The target is a SWIM-type domain-containing protein from a Thorarchaeota archaeon.

Target sequence: MVLNMHEANMIAEPEISQETIQYFRDRYGNRFIRALRAVEEGNVKLYTFQPSGTSLWVVSGREHDYLVMPSVFCSCRSFYQDVVIARKAPFCYHLLAQRIAEIRGQYKTINESDSARRSLLAMLRNAV

Starting nanobody, numbered sequentially like the target: EVQLVESGGGLVQAGGSLRLSCVASGITSGKLDTAWYRQPPGNERDWVATIFKGIPLYADSVKGRFTVSRDNAKNTLYLQMNSLEPEDTATYYCWDDDREIWGQGTLVTVSS

Predicted complex (target, then binder):
Amino acid sequence: MVLNMHEANMIAEPEISQETIQYFRDRYGNRFIRALRAVEEGNVKLYTFQPSGTSLWVVSGREHDYLVMPSVFCSCRSFYQDVVIARKAPFCYHLLAQRIAEIRGQYKTINESDSARRSLLAMLRNAV
Amino acid sequence: EVQLVESGGGLVQAGGSLRLSCVASGITSGKLDTAWYRQPPGNERDWVATIFKGIPLYADSVKGRFTVSRDNAKNTLYLQMNSLEPEDTATYYCWDDDREIWGQGTLVTVSS
Repeated sequence: MVLNMHEANMIAEPEISQETIQYFRDRYGNRFIRALRAVEEGNVKLYTFQPSGTSLWVVSGREHDYLVMPSVFCSCRSFYQDVVIARKAPFCYHLLAQRIAEIRGQYKTINESDSARRSLLAMLRNAV
Repeated sequence: EVQLVESGGGLVQAGGSLRLSCVASGITSGKLDTAWYRQPPGNERDWVATIFKGIPLYADSVKGRFTVSRDNAKNTLYLQMNSLEPEDTATYYCWDDDREIWGQGTLVTVSS
């Protein structure tokens, strides 16, 4: 699970306090700093598809875009290596960025037709 | 082409002070997002201090003794280390999170 209820409430504050930032840095390390920066820089996107009403989350990194399935999966190498294989981390920074963006309502929404969904998924697979 | 160069390390007695500097060169665009880490002899590299959006953040072990600050005009990150303890002995590194690069390190040795 990415962030429990208490942590989600802390992130939901209109102005994230220094105490809150310190708490998350202590707990999640640099993953939190990178995640919060990604949200603030507009790198978290929600694609919505019509008429199905389905959606996909994408988090942009420096060189690649990554598919994020909330609390379940990220297409980045860190998720595979550190979360799944090594079990060194509870999540990658992209999963955390998506969760923060969702809690704060701070993401770009991109509306597409259902026909564009397949093309987007293919593009994300080939970029990985 | 961006390089981080730490300086200011040395030998100091317990209770003493040192000021470390991390100068970034080769910055042509983008924001400098640097932090301090340290690697005690025979141990993993540990986070020490970060400035995030002007907010200083510290590891518990250094709170109240160390102060991180930044001079953006000089692309320089500082670490003022007071009340040094032998446990502070380490190689101190500057890290740029945006570019994922380390400096060469500067050795701090605190004698009892």

Every structure and every effect on binding described here is computed, not measured.

## Candidate 1

D97->Y/E100->R sharply reduces predicted binding relative to the starting design, our initial template. In that design's CDR3, D97 hydrogen-bonds to target N30 and lies against target R34, while E100 forms a salt bridge with R34. The candidate has no reliable docked structure. Removing both acids and placing a positive charge beside an arginine is a plausible cause.

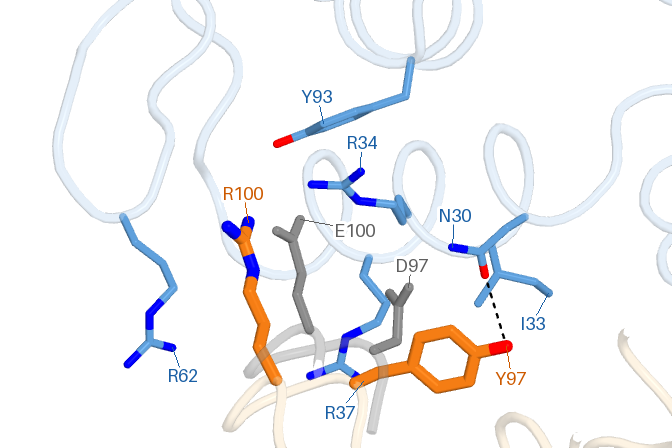
D97->Y/E100->R near target N30, I33, R34, R37 and R62, with old side chains gray, new ones orange and target residues blue. These views use one predicted model apiece and draw its polar contacts as dashes; the text follows the consensus of the predictions, so the two can differ.

## Candidate 2

With F52->I/D97->K, computed binding goes far down, and the binder's placement becomes uncertain. The template's F52, in CDR2, covers target I21, I33, L36 and R37. Isoleucine may be too small for this largely greasy patch, while lysine at 97 could be repelled by target R34.

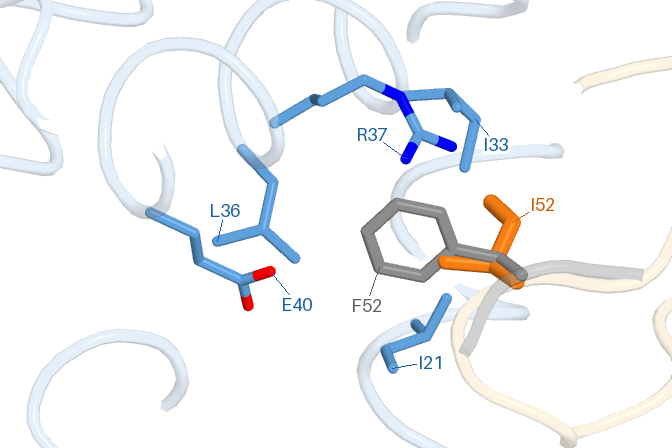
F52->I overlaid on the template's pose, with target I21, I33, L36, R37 and E40.

## Candidate 3

F52->Y/K53->R/D97->L is a better predicted binder and becomes the template. Y52 keeps a ring against target I33, L36 and R37, leaves I21, and adds hydrogen bonds to E40 and the R37 backbone. R53 extends the old lysine's salt bridge with target E40 to E41, though it sits near the like-charged R37.

L97 gives up aspartate's hydrogen bond but rests against target N30, I33 and R34, and binder Y37 now hydrogen-bonds to N30. Leucine probably suits I33 and the hydrocarbon stem of R34, although no single swap can take the credit.

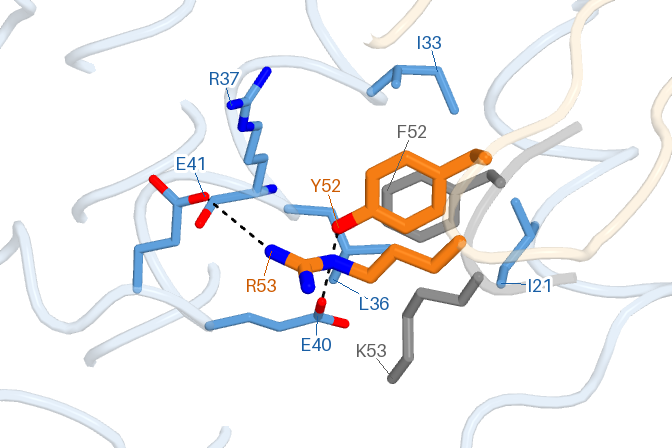
F52->Y/K53->R with target I21, I33, L36, R37, E40 and E41.

## Candidate 4

P56->H/W95->L/E100->D leaves predicted binding about unchanged, so the template stays. Position 56 still hydrogen-bonds to target Q18 through its backbone, 95 still only grazes target N30, and the shorter acid at 100 still pairs with target R34. Elsewhere, binder Y37 gains a hydrogen bond to target R25, while a few contacts with target R37 and I33 lapse. The swaps are probably tolerated because each position keeps its role.

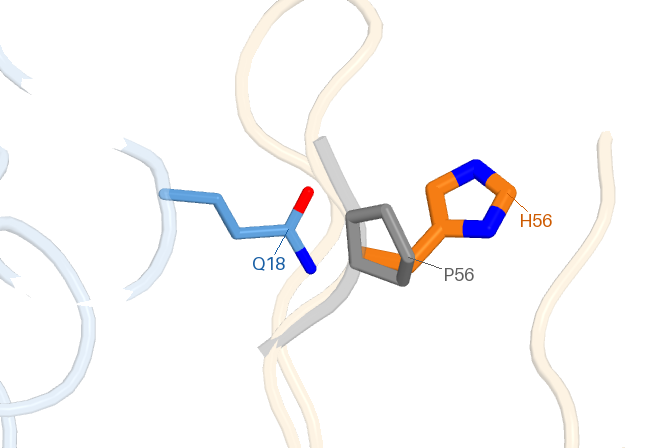
P56->H beside target Q18.

## Candidate 5

Computed binding goes up with D33->A/P56->G, which is carried forward. The lost contacts would not suggest this: the binder gives up the salt bridge from D33, in CDR1, to target R37, and G56 only brushes target Q18 and Q22 where proline made a backbone hydrogen bond. Y52's bond to the target R37 backbone and R53's bridge to target E41 also go.

In exchange, binder T50 hydrogen-bonds to target N30 and meets I33, and Y52 reaches target I21. A smaller side chain and a more flexible backbone may let CDR2 settle onto the hydrophobic surface.

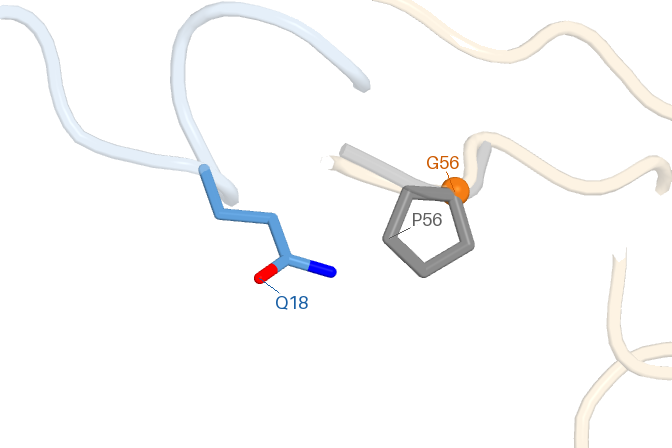
P56->G beside target Q18.

## Candidate 6

Y52->L/L97->Y is a much poorer predicted binder, with no dependable binding mode. Leucine at 52 lacks both the ring that spreads over target I21, I33, L36 and R37 and the hydroxyl that bonds to E40. Tyrosine at 97 may be too bulky for leucine's place beside target N30, I33 and R34.

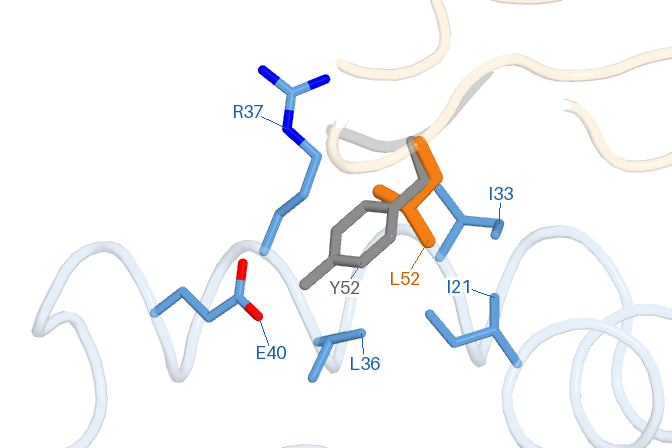
Y52->L with target I21, I33, L36, R37 and E40.

## Candidate 7

Predicted binding is greatly reduced by T50->M/L57->K, and no convincing complex emerges. In the template's CDR2, L57 nestles among target I21, Q22, R25 and I33, so lysine would bring a positive charge into a partly hydrophobic site next to an arginine. Methionine also removes the hydroxyl with which T50 can bond to target N30.

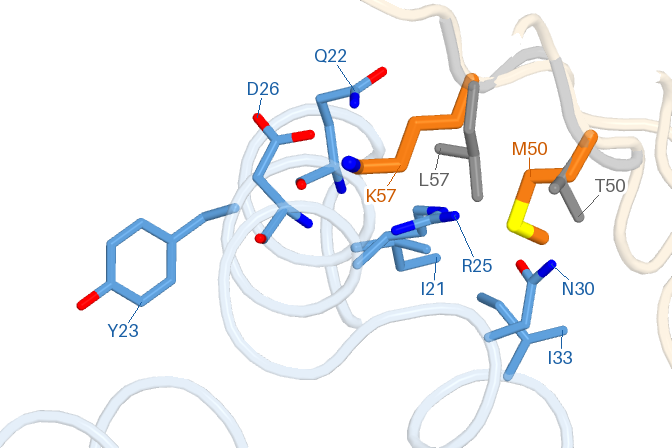
T50->M/L57->K overlaid on the template's pose, with target I21, Q22, R25, N30 and I33.

## Candidate 8

For L57->M/Y58->S, computed binding falls steeply. M57 touches the same target residues as leucine, but S58 loses tyrosine's backbone hydrogen bond to target Q22, and Y52 no longer lies against target E40. These modest changes do not fully explain the drop. The tyrosine may help position the backbone, or flexible methionine may fit less snugly despite having the same neighbours.

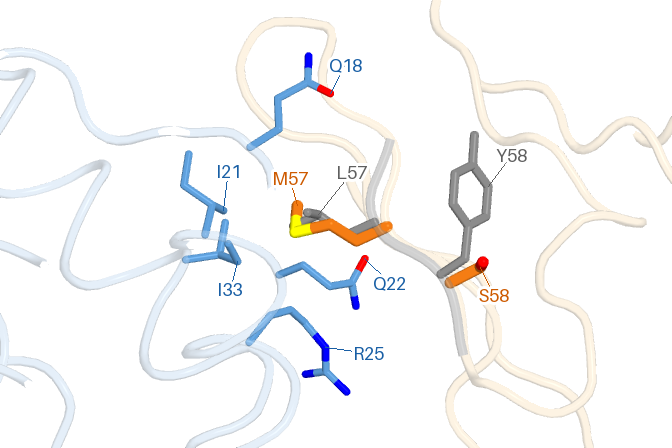
L57->M/Y58->S with target Q18, I21, Q22, R25 and I33.

## Candidate 9

T50->M/L57->Y makes a far poorer predicted binder that cannot be placed reliably on the target. A tyrosine ring could crowd leucine's site between target I21 and R25. However, this candidate shares T50->M with candidate 7, so losing threonine's fit at target N30 and I33 could account for both results.

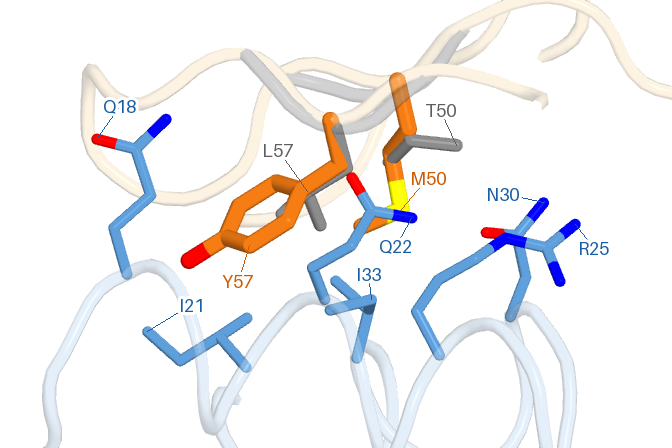
T50->M/L57->Y overlaid on the template's pose, with target I21, Q22, R25, N30 and I33.

## Candidate 10

With T34->R/L57->S, predicted binding is heavily reduced and the docking is unresolved. Small, polar serine would leave target I21 and I33 without leucine's cover. Binder T34 only skims target R37, but an arginine there could repel that residue or disturb the nanobody's own packing.

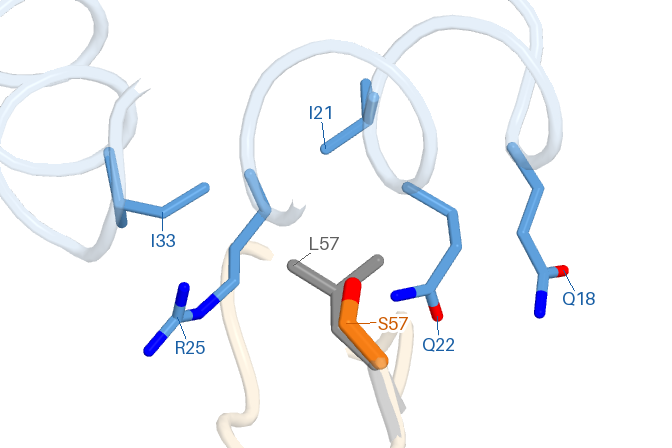
L57->S overlaid on the template's pose, with target Q18, I21, Q22, R25 and I33.

## Candidate 11

T50->D/Y52->L/R53->Y sends computed binding far down, leaving no trustworthy complex. Together the swaps remove Y52's ring and both its hydrogen bond and R53's salt bridge to target E40. Aspartate at 50 also puts a charge where threonine met the hydrophobic target I33. Any of these could be costly.

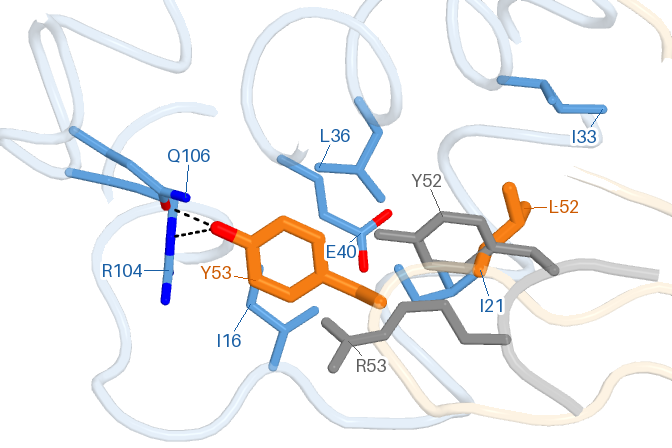
Y52->L/R53->Y with target I21, I33, L36 and E40.

## Candidate 12

R53->S/I55->V is a poorer predicted binder. V55 rests against target Q18 as isoleucine did, whereas the short, neutral S53 hardly reaches target E40 and forms no salt bridge. Y52 also stops leaning on E40, and a new backbone hydrogen bond from binder D98 to target R62 does not appear to compensate. The lost charge pair is the likeliest explanation, though it is not tested alone.

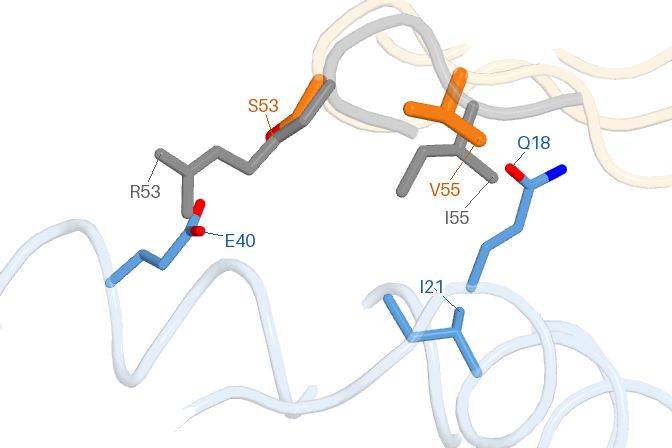
R53->S/I55->V with target Q18, I21 and E40.

## Candidate 13

Predicted binding is improved by L32->D/G54->D, and this becomes the template. Neither old residue has a lasting target contact; afterwards D32, in CDR1, just touches target R37, and D54, in CDR2, still has none. The gains lie elsewhere, in backbone hydrogen bonds from binder K31 to target R37 and from binder L97 to target R34. R53 loses its close packing against target E40 but keeps the salt bridge.

The added negative charge may complement this arginine-rich face, or the loops may shift favorably. Direct contacts from the new side chains explain little.

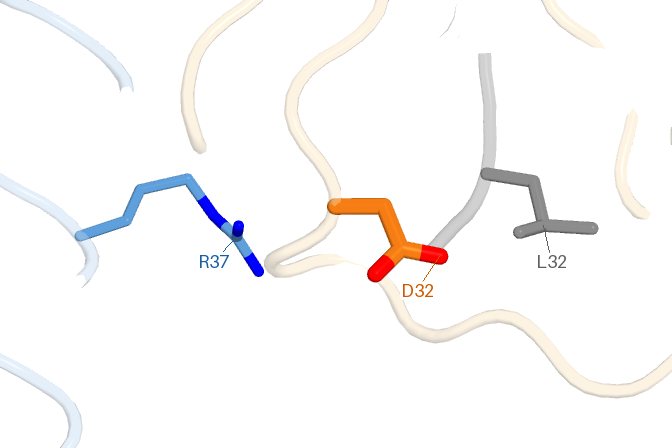
L32->D beside target R37, with the previous binder overlaid on the new pose.

## Candidate 14

Y52->Q/L97->R greatly lowers computed binding, and no credible arrangement is found. Glutamine can hydrogen-bond, but it offers no aromatic face to target I21, I33 and L36. Arginine at 97 would replace a hydrophobic contact with a like charge beside target R34, the same concern raised by lysine in candidate 2.

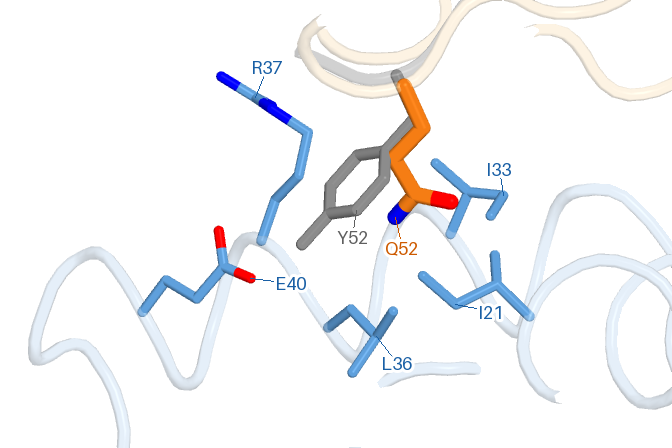
Y52->Q overlaid on the template's pose, with target I21, I33, L36, R37 and E40.

## Candidate 15

A33->Y/L57->Q yields a much poorer predicted binder whose position on the target is uncertain. In the current template, binder A33 sits against target R37, and there may be no room for a ring. Glutamine at 57 is near leucine in size, but its polar amide is probably a poor partner for target I21 and I33.

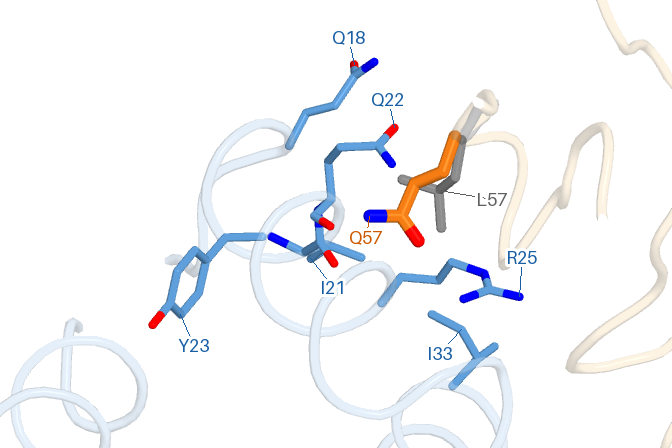
L57->Q overlaid on the template's pose, with target Q18, I21, Q22, R25 and I33.

## Candidate 16

Computed binding drops a long way with I55->T/L57->F/Y58->R, which gives no well-defined complex. The swaps all fall in the stretch of CDR2 that runs along target Q18, I21 and Q22. Threonine offers Q18 less nonpolar surface, phenylalanine may overfill leucine's site, and arginine replaces the tyrosine whose backbone bonds to Q22. Their effects cannot be separated.

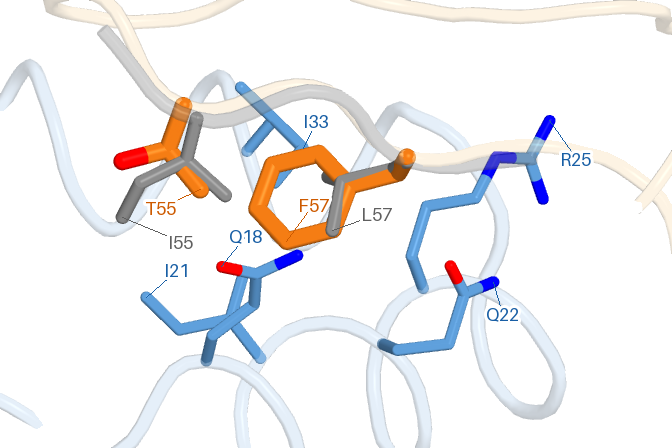
I55->T/L57->F overlaid on the template's pose, with target Q18, I21, Q22, R25 and I33.

## Candidate 17

G56->N/L57->F/L97->I reduces predicted binding severely, again without a reliable docked structure. The template's G56 makes a backbone hydrogen bond to target Q18, which asparagine might disturb, although histidine kept such a bond in candidate 4. The other swaps preserve hydrophobicity but alter shape, at 57 against target I21 and I33 and at 97 against target N30, I33 and R34. Being greasy may not be enough at these sites.

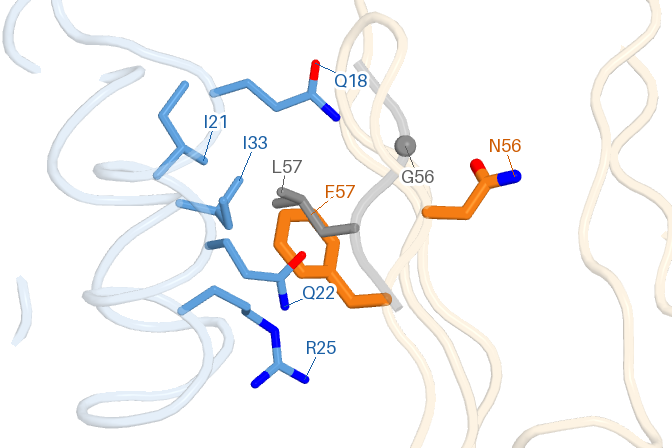
G56->N/L57->F with target Q18, I21, Q22, R25 and I33.

## The resulting design

Candidate 13 is the best overall and a far better predicted binder than the starting design, with a confidently modelled interface. It carries L32->D/D33->A/F52->Y/K53->R/G54->D/P56->G/D97->L.

Its sequence: EVQLVESGGGLVQAGGSLRLSCVASGITSGKDATAWYRQPPGNERDWVATIYRDIGLYADSVKGRFTVSRDNAKNTLYLQMNSLEPEDTATYYCWDLDREIWGQGTLVTVSS

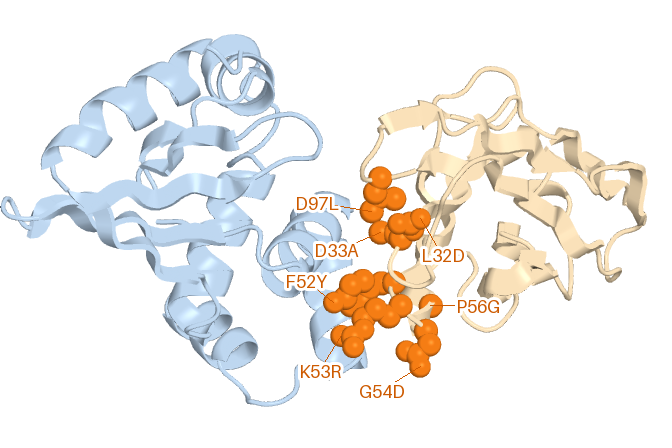
The whole final complex, with the target pale blue, the binder pale orange and side chains that differ from the start shown as orange spheres.

## What the target wants

The predictions favor covering the helical patch of target I21, I33 and L36 while meeting the charges around it. Binder position 52 suits an aromatic ring, with tyrosine also bonding to target E40. Leucine fits at 57, against target I21, Q22, R25 and I33, and at 97, against target N30, I33 and R34. Every candidate that replaces L57 has much lower predicted binding, though each carries other swaps too.

Around this core, the favored binder has a positive residue at 53 for target E40, acids at 98 and 100 for target R37 and R34, and T50 and Y37 bonding to target N30. It keeps W47 against target R25 and Y58 beside target Q22. Small residues at 33 and 56, and acids at 32 and 54, each arrive as a pair with improved predicted binding.

The predictions discourage losing the ring at 52, changing the shape or polarity of 57, putting bulk or charge at 50, and bringing positive side chains toward target R34. Because the swaps always come in groups, these preferences are inferences rather than isolated effects.